The target is a phage protein of the GemA/Gp16 family from Rhodobacterales, possibly a single domain of it: DPRPETENGRVNSTTKSPQKRGDYQRPGMASFAQIELIRDLWHEHTHGKAGEEQLNLWLERCWKISSLRFLEATVAPKVITALKAMKARAA

The starting design is a 92-residue helical minibinder: NELQEFLESLSEEEEKKLYSGMYIIMEEFEAQMEYLYNKVREAFEEAGFGEEDEELLEEALKKVEDYLSEEFNKSQDKFLENFMKKVRKARQ

Modelled complex:
Amino acid sequence: DPRPETENGRVNSTTKSPQKRGDYQRPGMASFAQIELIRDLWHEHTHGKAGEEQLNLWLERCWKISSLRFLEATVAPKVITALKAMKARAA
Amino acid sequence: NELQEFLESLSEEEEKKLYSGMYIIMEEFEAQMEYLYNKVREAFEEAGFGEEDEELLEEALKKVEDYLSEEFNKSQDKFLENFMKKVRKARQ
């Protein structure tokens, strides 16, 4: 696989937060507060070493969803409970 | 929702029991995932598959993940259902 020597991504990288881009409370989906709690618990569990990509891999492995945007309201309490159980064990 | 309200109503003692049981379920799930991932990879090596077969390996591993994820969710739901029954009975 011959790869060109050119690299990009070093010069300038623009990152946009997906929050509030029309992702308001949708019927049947996890609330913004639940999503933020999950992110906070994940951050605590990983000691800030793992980001959104690792969270999405965990979500897909355990919950069969690709990201928090697809987390349903009926499932969100279960995800939160799982993360809190992991935290309680680590204490 | 009803599950969230129930969970928020738990005492500290009830929460510890909930988290202990949930952790066991999660630990068993992770152990099974690791075990089956390794067995599938070993089977591919024994069959002579290599790097050119990576897409097929990824498909096989995805099937393992989907199966175990479904079993995990079933176990979690059953545990929660039984836990709720125990708490409600104890509060009578």
């Amino acid at each position: 696989d011959p790869r060109p020597e050119t690299e990009n991504g070093r010069v300038n990288s623009t990152t946009k937060s997906p929050q509030k881009r029309g992702d308001y409370q949708r019927p049947g989906m996890a609330s913004f507060a639940q999503i933020e709690l999950i992110r906070d618990l994940w951050h605590e569990h990983t000691h800030g070493k793992a980001g959104e990509e690792q969270l999405n891999l965990w979500l897909e492995r355990c919950w069969k969803i690709s990201s928090l945007r697809f987390l349903e309201a009926t499932v969100a309490p279960k995800v939160i409970t799982a993360l809190k159980a992991m935290k309680a064990r680590a204490a | 929702n009803e599950l969230q309200e129930f969970l928020e109503s738990l005492s500290e003692e009830e929460e510890k029991k909930l988290y202990s049981g949930m952790y066991i379920i999660m630990e068993e799930f992770e152990a099974q995932m690791e075990y089956l991932y390794n067995k599938v990879r070993e089977a591919f090596e024994e069959a002579g598959f290599g790097e050119e077969d990576e897409e097929l390996l990824e498909e096989a591993l995805k099937k393992v993940e989907d199966y175990l994820s479904e079993e995990f969710n079933k176990s979690q739901d059953k545990f929660l259902e039984n836990f709720m029954k125990k708490v409600r009975k104890a509060r009578q």

The target's site includes a helical stretch from Glu60 to Trp63, the adjoining loop residue Lys64, and a helix face from Pro77 to Arg89. Structures and binding effects here are all computed, not measured. Each mutant is made from the best design so far, the incumbent, and compared with it. Mutated residues always belong to the binder.

Problem: In helices 2 and 3, Phe29 rests on target Arg61 and Cys62, and Ser69 on target Lys64. Is Phe29→Met with Ser69→Asp an improvement or a regression?

Solution: A large predicted regression. No reliable binding pose emerges. Losing the ring or adding a charge could be responsible.

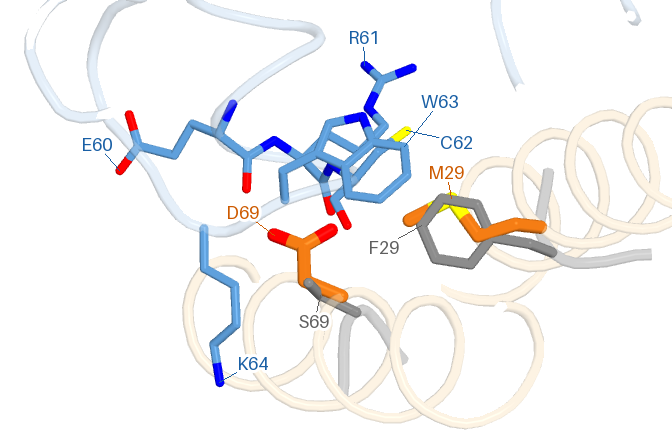
Phe29→Met and Ser69→Asp, overlaid on the incumbent's pose by target Glu60 to Lys64, with old side chains gray, new ones orange and target residues blue. Each close-up shows one of several predicted models, with close polar atoms joined by dashes; the description keeps to bonds found in a majority of the models.

Problem: Leu3, in helix 1, lies against target Pro77 and Lys78, Phe29 against Arg61 and Cys62, and Gln76, in helix 3, against Trp63. How do Leu3→Asp, Phe29→Lys and Gln76→Asn change affinity?

Solution: They are predicted to lower it sharply, leaving the placement uncertain. Two hydrophobic contact residues become charged and a third side chain shortens, so several causes are plausible.

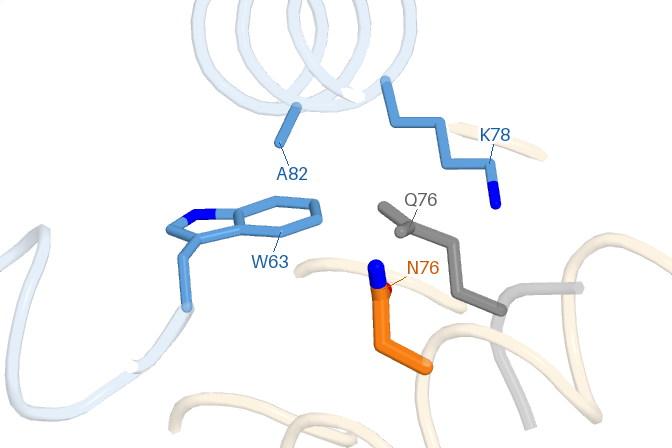
Gln76→Asn beside target Trp63, Lys78 and Ala82.

Problem: Asn73, in helix 3, only grazes target Cys62 and Trp63. Would Asn73→Gln make binding worse or better?

Solution: Better, by prediction, and this mutant becomes the incumbent. Gln73 settles against Trp63, probably because the extra methylene provides the reach.

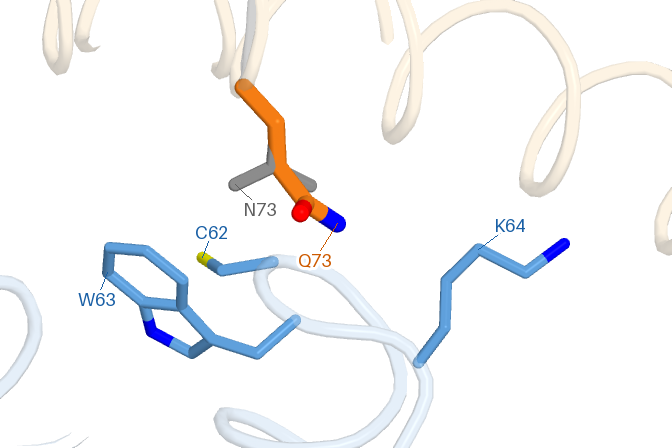
Asn73→Gln near target Cys62, Trp63 and Lys64.

Problem: Leu7 touches target Pro77, Tyr23 meets Arg89, and Phe29 covers Arg61 and Cys62. What is the likely effect of Leu7→Met, Tyr23→Trp and Phe29→Met?

Solution: A large loss in modelled binding. Met7 adds target Thr81 and Trp23 adds Met86, while Met29 keeps only Cys62. The contacts do not readily explain so large a fall.

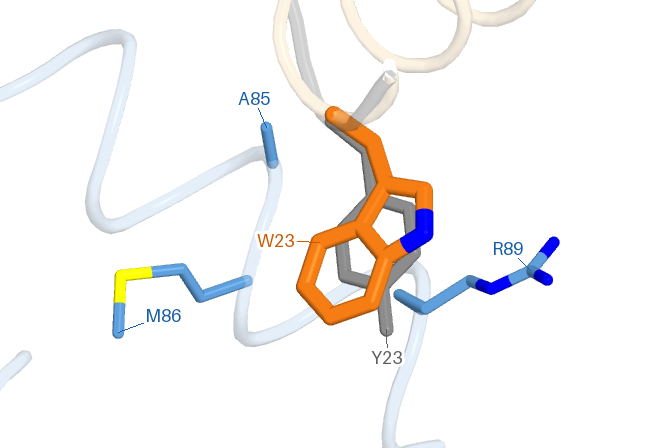
Tyr23→Trp beside target Ala85, Met86 and Arg89.

Problem: Asp77, in helix 3, forms a salt bridge with target Lys78. Should Asp77→Asn be carried forward?

Solution: No; it seems to undermine predicted binding severely, and no dependable pose remains. Asparagine keeps roughly the same shape without the charge, suggesting that the salt bridge is an anchor.

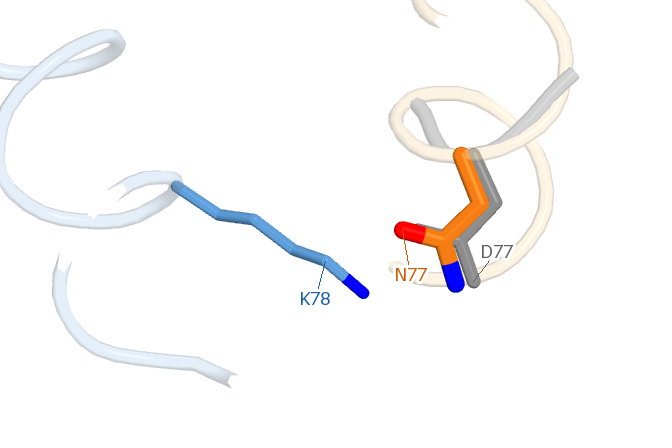
Asp77→Asn, overlaid on the incumbent's pose by target Lys78.

Problem: Met22, in helix 2, contacts target Thr81 and Ala85, while Phe72, in helix 3, contacts Cys62 and Trp63. Is Met22→Ala with Phe72→Leu a step forward or back?

Solution: A long step back in the prediction, with no convincing complex. Both side chains shrink, possibly leaving gaps at two parts of the site.

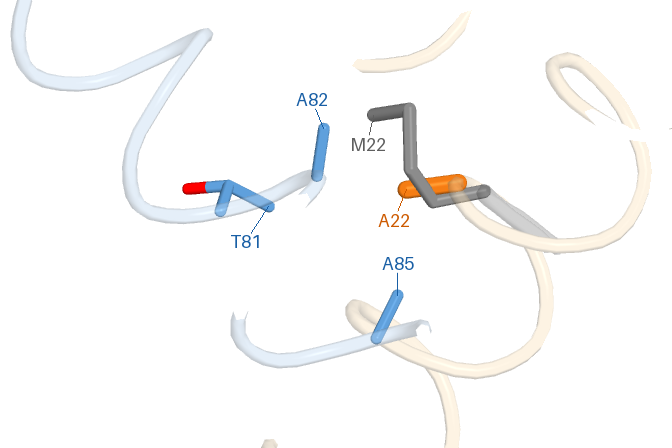
Met22→Ala, overlaid on the incumbent's pose by target Thr81, Ala82 and Ala85.

Problem: Leu3 leans on target Pro77 and Lys78, and Lys62, in helix 3, sits near the like-charged target Lys64. How do Leu3→Asp and Lys62→Arg change affinity?

Solution: Computed affinity falls steeply, and the pose is unresolved. Arginine preserves the charge, so suspicion falls on aspartate, a poor partner for a proline ring, though neither mutation is tested alone.

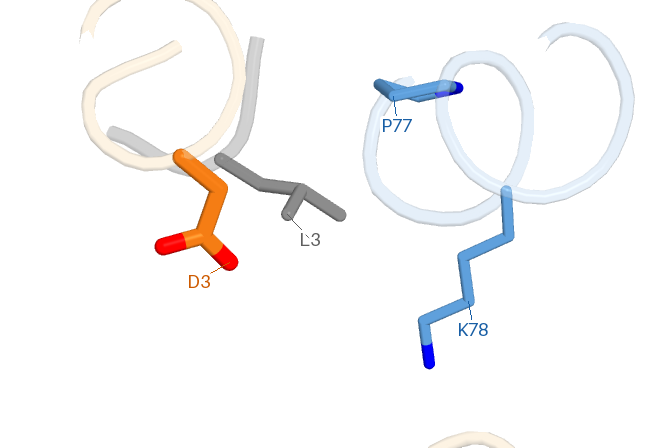
Leu3→Asp beside target Pro77 and Lys78.

Problem: Gln73 lies against target Trp63. Would Gln73→Leu make binding worse or better?

Solution: Much worse, as modelled, with no trustworthy pose. Leucine might seem a natural neighbor for tryptophan, but this position apparently prefers a polar amide, ideally on the longer side chain.

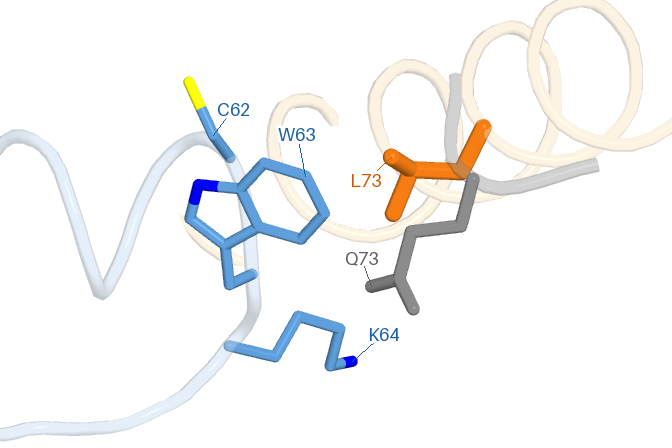
Gln73→Leu, overlaid on the incumbent's pose by target Cys62, Trp63 and Lys64.

Problem: Leu36, in helix 2, has no lasting target contact. Gln76 touches target Trp63 and Lys78 and hydrogen-bonds to the latter's backbone. What is the likely effect of Leu36→Ala with Gln76→Leu?

Solution: A predicted gain, giving a new incumbent. Ala36 stays clear of the target, and Leu76 keeps both neighbors without the hydrogen bond. Binder Leu80 now reaches Lys78, and binder Met22 shifts from target Ala85 to Ala82. Leucine plausibly suits the indole ring and lysine's hydrocarbon stem, although Ala36 may contribute indirectly.

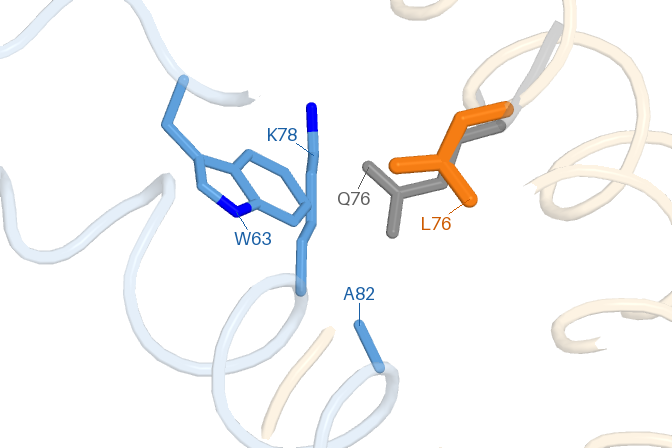
Gln76→Leu among target Trp63, Lys78 and Ala82.

Problem: In helix 2, Glu30 now has no consistent partner, and Glu34 lies near the like-charged target Asp1. Should Glu30→Asp and Glu34→Met be carried forward?

Solution: They are optional; predicted binding is about the same, and the incumbent stays. Asp30 just brushes target Arg61, and Met34 finds no steady partner. The repulsion removed was perhaps minor.

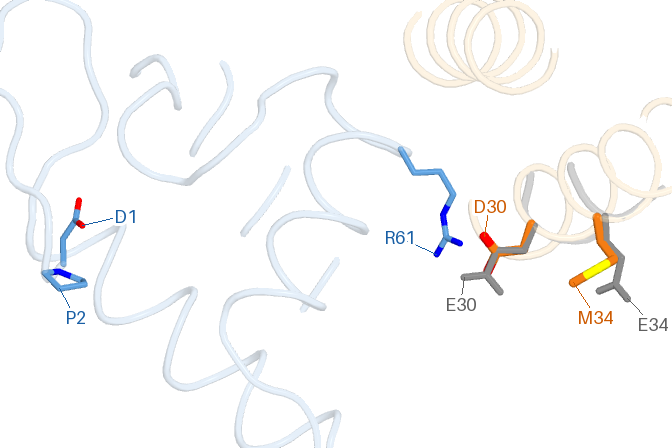
Glu30→Asp and Glu34→Met near target Asp1, Pro2 and Arg61.

Problem: Phe29 rests on target Arg61 and Cys62, while Met33 in helix 2 and Glu65 in helix 3 only skim Arg61. Is the combination of Phe29→Ile, Met33→Arg and Glu65→Asp an improvement or a regression?

Solution: A predicted improvement, and the next incumbent. Ile29 loses steady contact, but Arg33 and Asp65 both lie against Arg61, the aspartate perhaps offsetting the repulsion between arginines. Binder Ser69 moves its hydrogen bond from the backbone of target Arg61 to that of Cys62, and binder Gln73 gains one to Trp63's backbone. Binder Asn1 and Phe72 let go of target Ala73 and Cys62, respectively. The gain may reflect this resettling and belongs to the trio together.

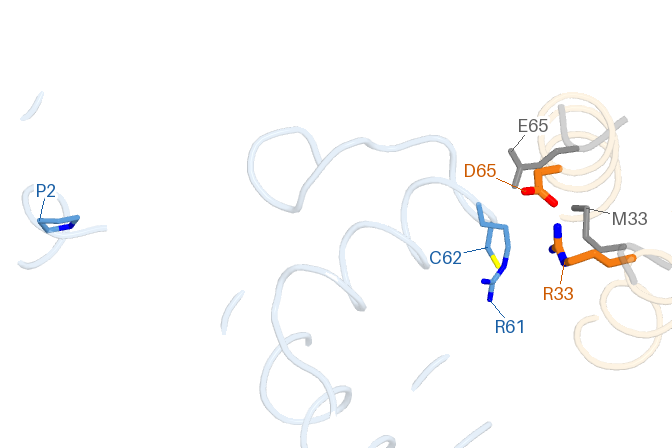
Met33→Arg and Glu65→Asp near target Pro2, Arg61 and Cys62.

Problem: Leu18, in helix 2, touches target Thr81. How does Leu18→Ile change affinity?

Solution: It probably leaves predicted affinity unchanged, and is not kept. Ile18 no longer holds Thr81, suggesting that this contact contributes little.

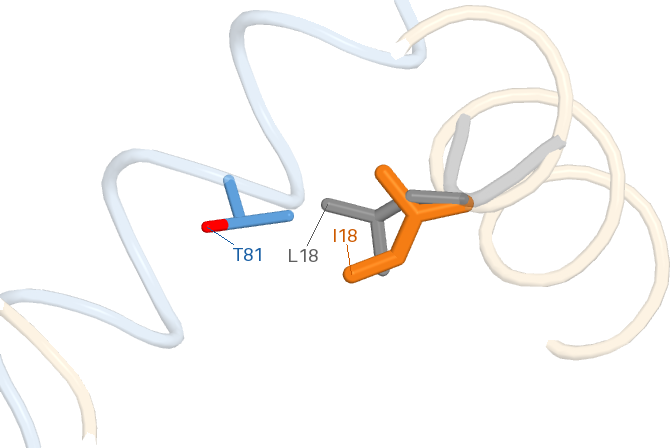
Leu18→Ile beside target Thr81.

Problem: Tyr23 lies along target Arg89, and Arg33 against the like-charged target Arg61. Would Tyr23→Phe with Arg33→Met make binding worse or better?

Solution: Worse, according to the prediction. Both replacements keep their partners, and binder Met26 and Phe72 pick up target Trp58 and Cys62, respectively, but binder Asp65 loses Arg61. The tyrosine hydroxyl or the arrangement around Arg61 may matter more than relieving repulsion.

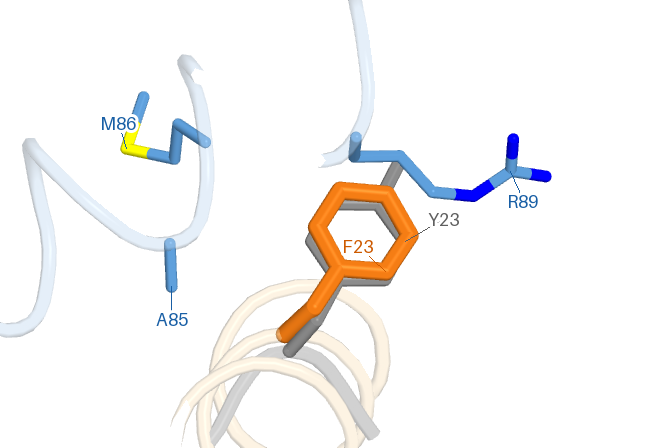
Tyr23→Phe beside target Ala85, Met86 and Arg89.

Problem: Leu3 contacts target Pro77 and Lys78, and Glu30 lightly touches Cys62. What is the likely effect of Leu3→Glu with Glu30→Leu?

Solution: A heavy computed loss, without a credible pose. All three mutants with an acid at position 3 fare badly, hinting at a need for hydrophobic contact there, though each carries other mutations.

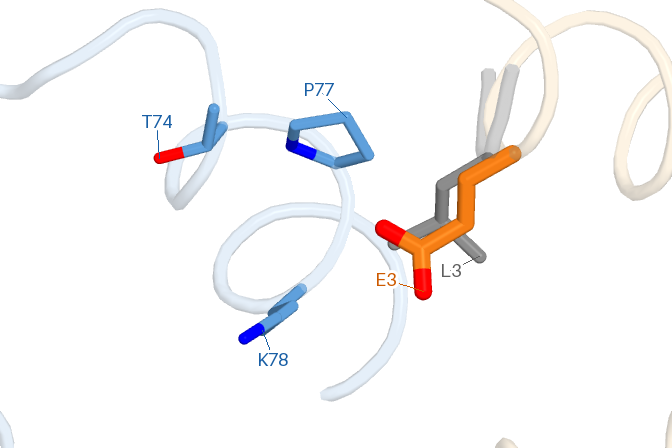
Leu3→Glu, overlaid on the incumbent's pose by target Thr74, Pro77 and Lys78.

Problem: Leu80, in helix 3, sits against target Lys78. Should Leu80→Gln be carried forward?

Solution: No; it seems to weaken predicted binding. Gln80 makes only glancing contact with target Lys78 and Thr81, and binder Met22 loses target Ala85, despite added contacts from binder Asn1 and Ser69. A nonpolar side chain probably covers the lysine's stem better.

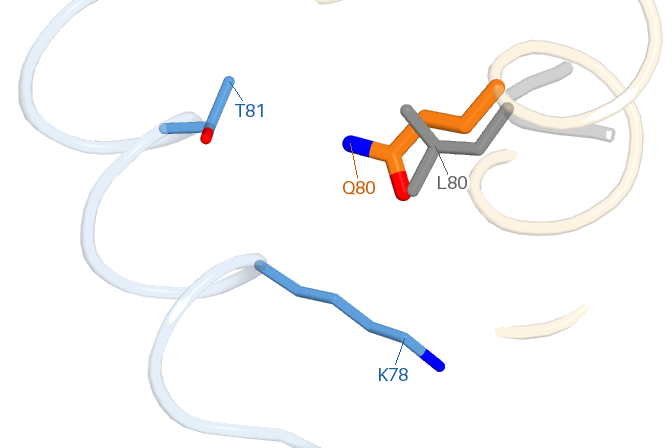
Leu80→Gln beside target Lys78 and Thr81.

Problem: Ser20, in helix 2, has no regular partner, and Arg33 contacts target Arg61. Lys62 forms a salt bridge with target Glu60 while lying near Lys64. Is the combination of Ser20→Glu, Arg33→Met and Lys62→Glu an improvement or a regression?

Solution: A modelled regression. Met33 touches target Arg61 and Cys62, but neither glutamate finds a lasting partner. The broken salt bridge may be the cost, though Arg33→Met has now appeared in two losing mutants.

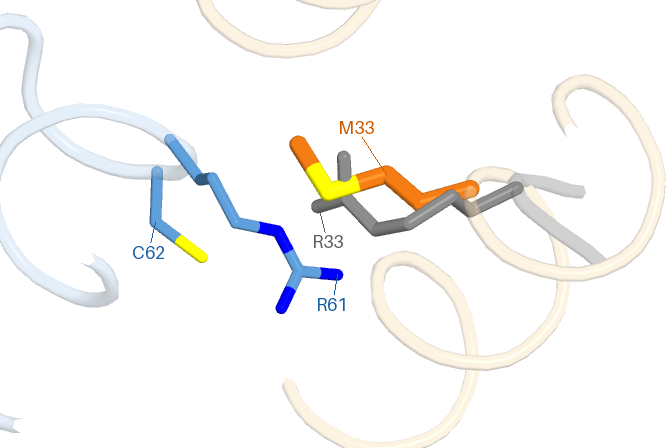
Arg33→Met beside target Arg61 and Cys62.

Problem: Leu76 lies against target Trp63 and Lys78. How does Leu76→Asp change affinity?

Solution: It is expected to lower it greatly, and no firm pose is found. Glutamine and leucine are both accommodated here, so aspartate is probably too short or too costly to bury, even beside a lysine.

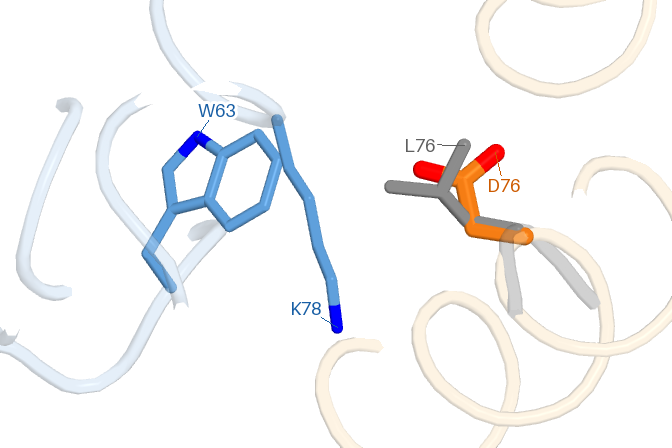
Leu76→Asp, overlaid on the incumbent's pose by target Trp63 and Lys78.

The best design overall carries Phe29→Ile, Met33→Arg, Leu36→Ala, Glu65→Asp, Asn73→Gln and Gln76→Leu. It has a confidently modelled interface and is predicted to bind far better than the start: NELQEFLESLSEEEEKKLYSGMYIIMEEIEAQREYAYNKVREAFEEAGFGEEDEELLEEALKKVDDYLSEEFQKSLDKFLENFMKKVRKARQ

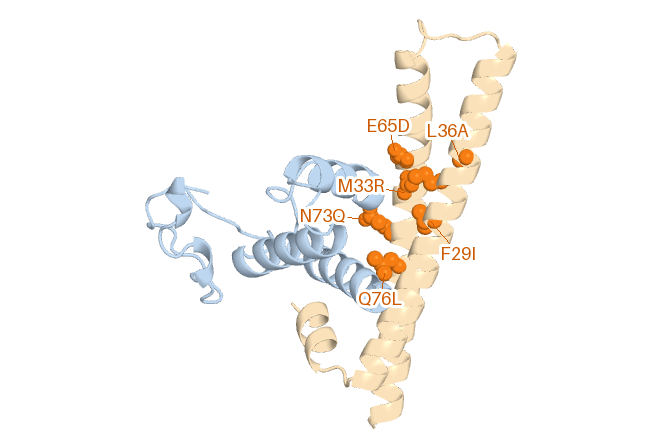
The whole final complex, with the target pale blue, the binder pale orange and side chains that differ from the start as orange spheres.

The predictions favor a binder that surrounds target Trp63 and Lys78. The clearest evidence, from single mutations, supports a negative charge at binder position 77, glutamine at 73, and leucine over aspartate at 76 and over glutamine at 80. Combined mutations suggest, less firmly, keeping hydrophobic bulk at binder Leu3, Met22 and Phe72, and keeping Tyr23 against target Arg89. Binder Tyr19 and Met26 also cover the target helix but go untested.

Around target Arg61, the predictions favor binder Ile29, Arg33 and Asp65 as a set, with binder Lys62 paired to target Glu60. Positions 18 and 34 look more forgiving, as does a swap of acids at 30. They disfavor acids at binder positions 3 and 76, neutralizing Asp77, and leucine at 73. Even beside the same tryptophan, one position prefers a polar side chain while another takes a nonpolar one.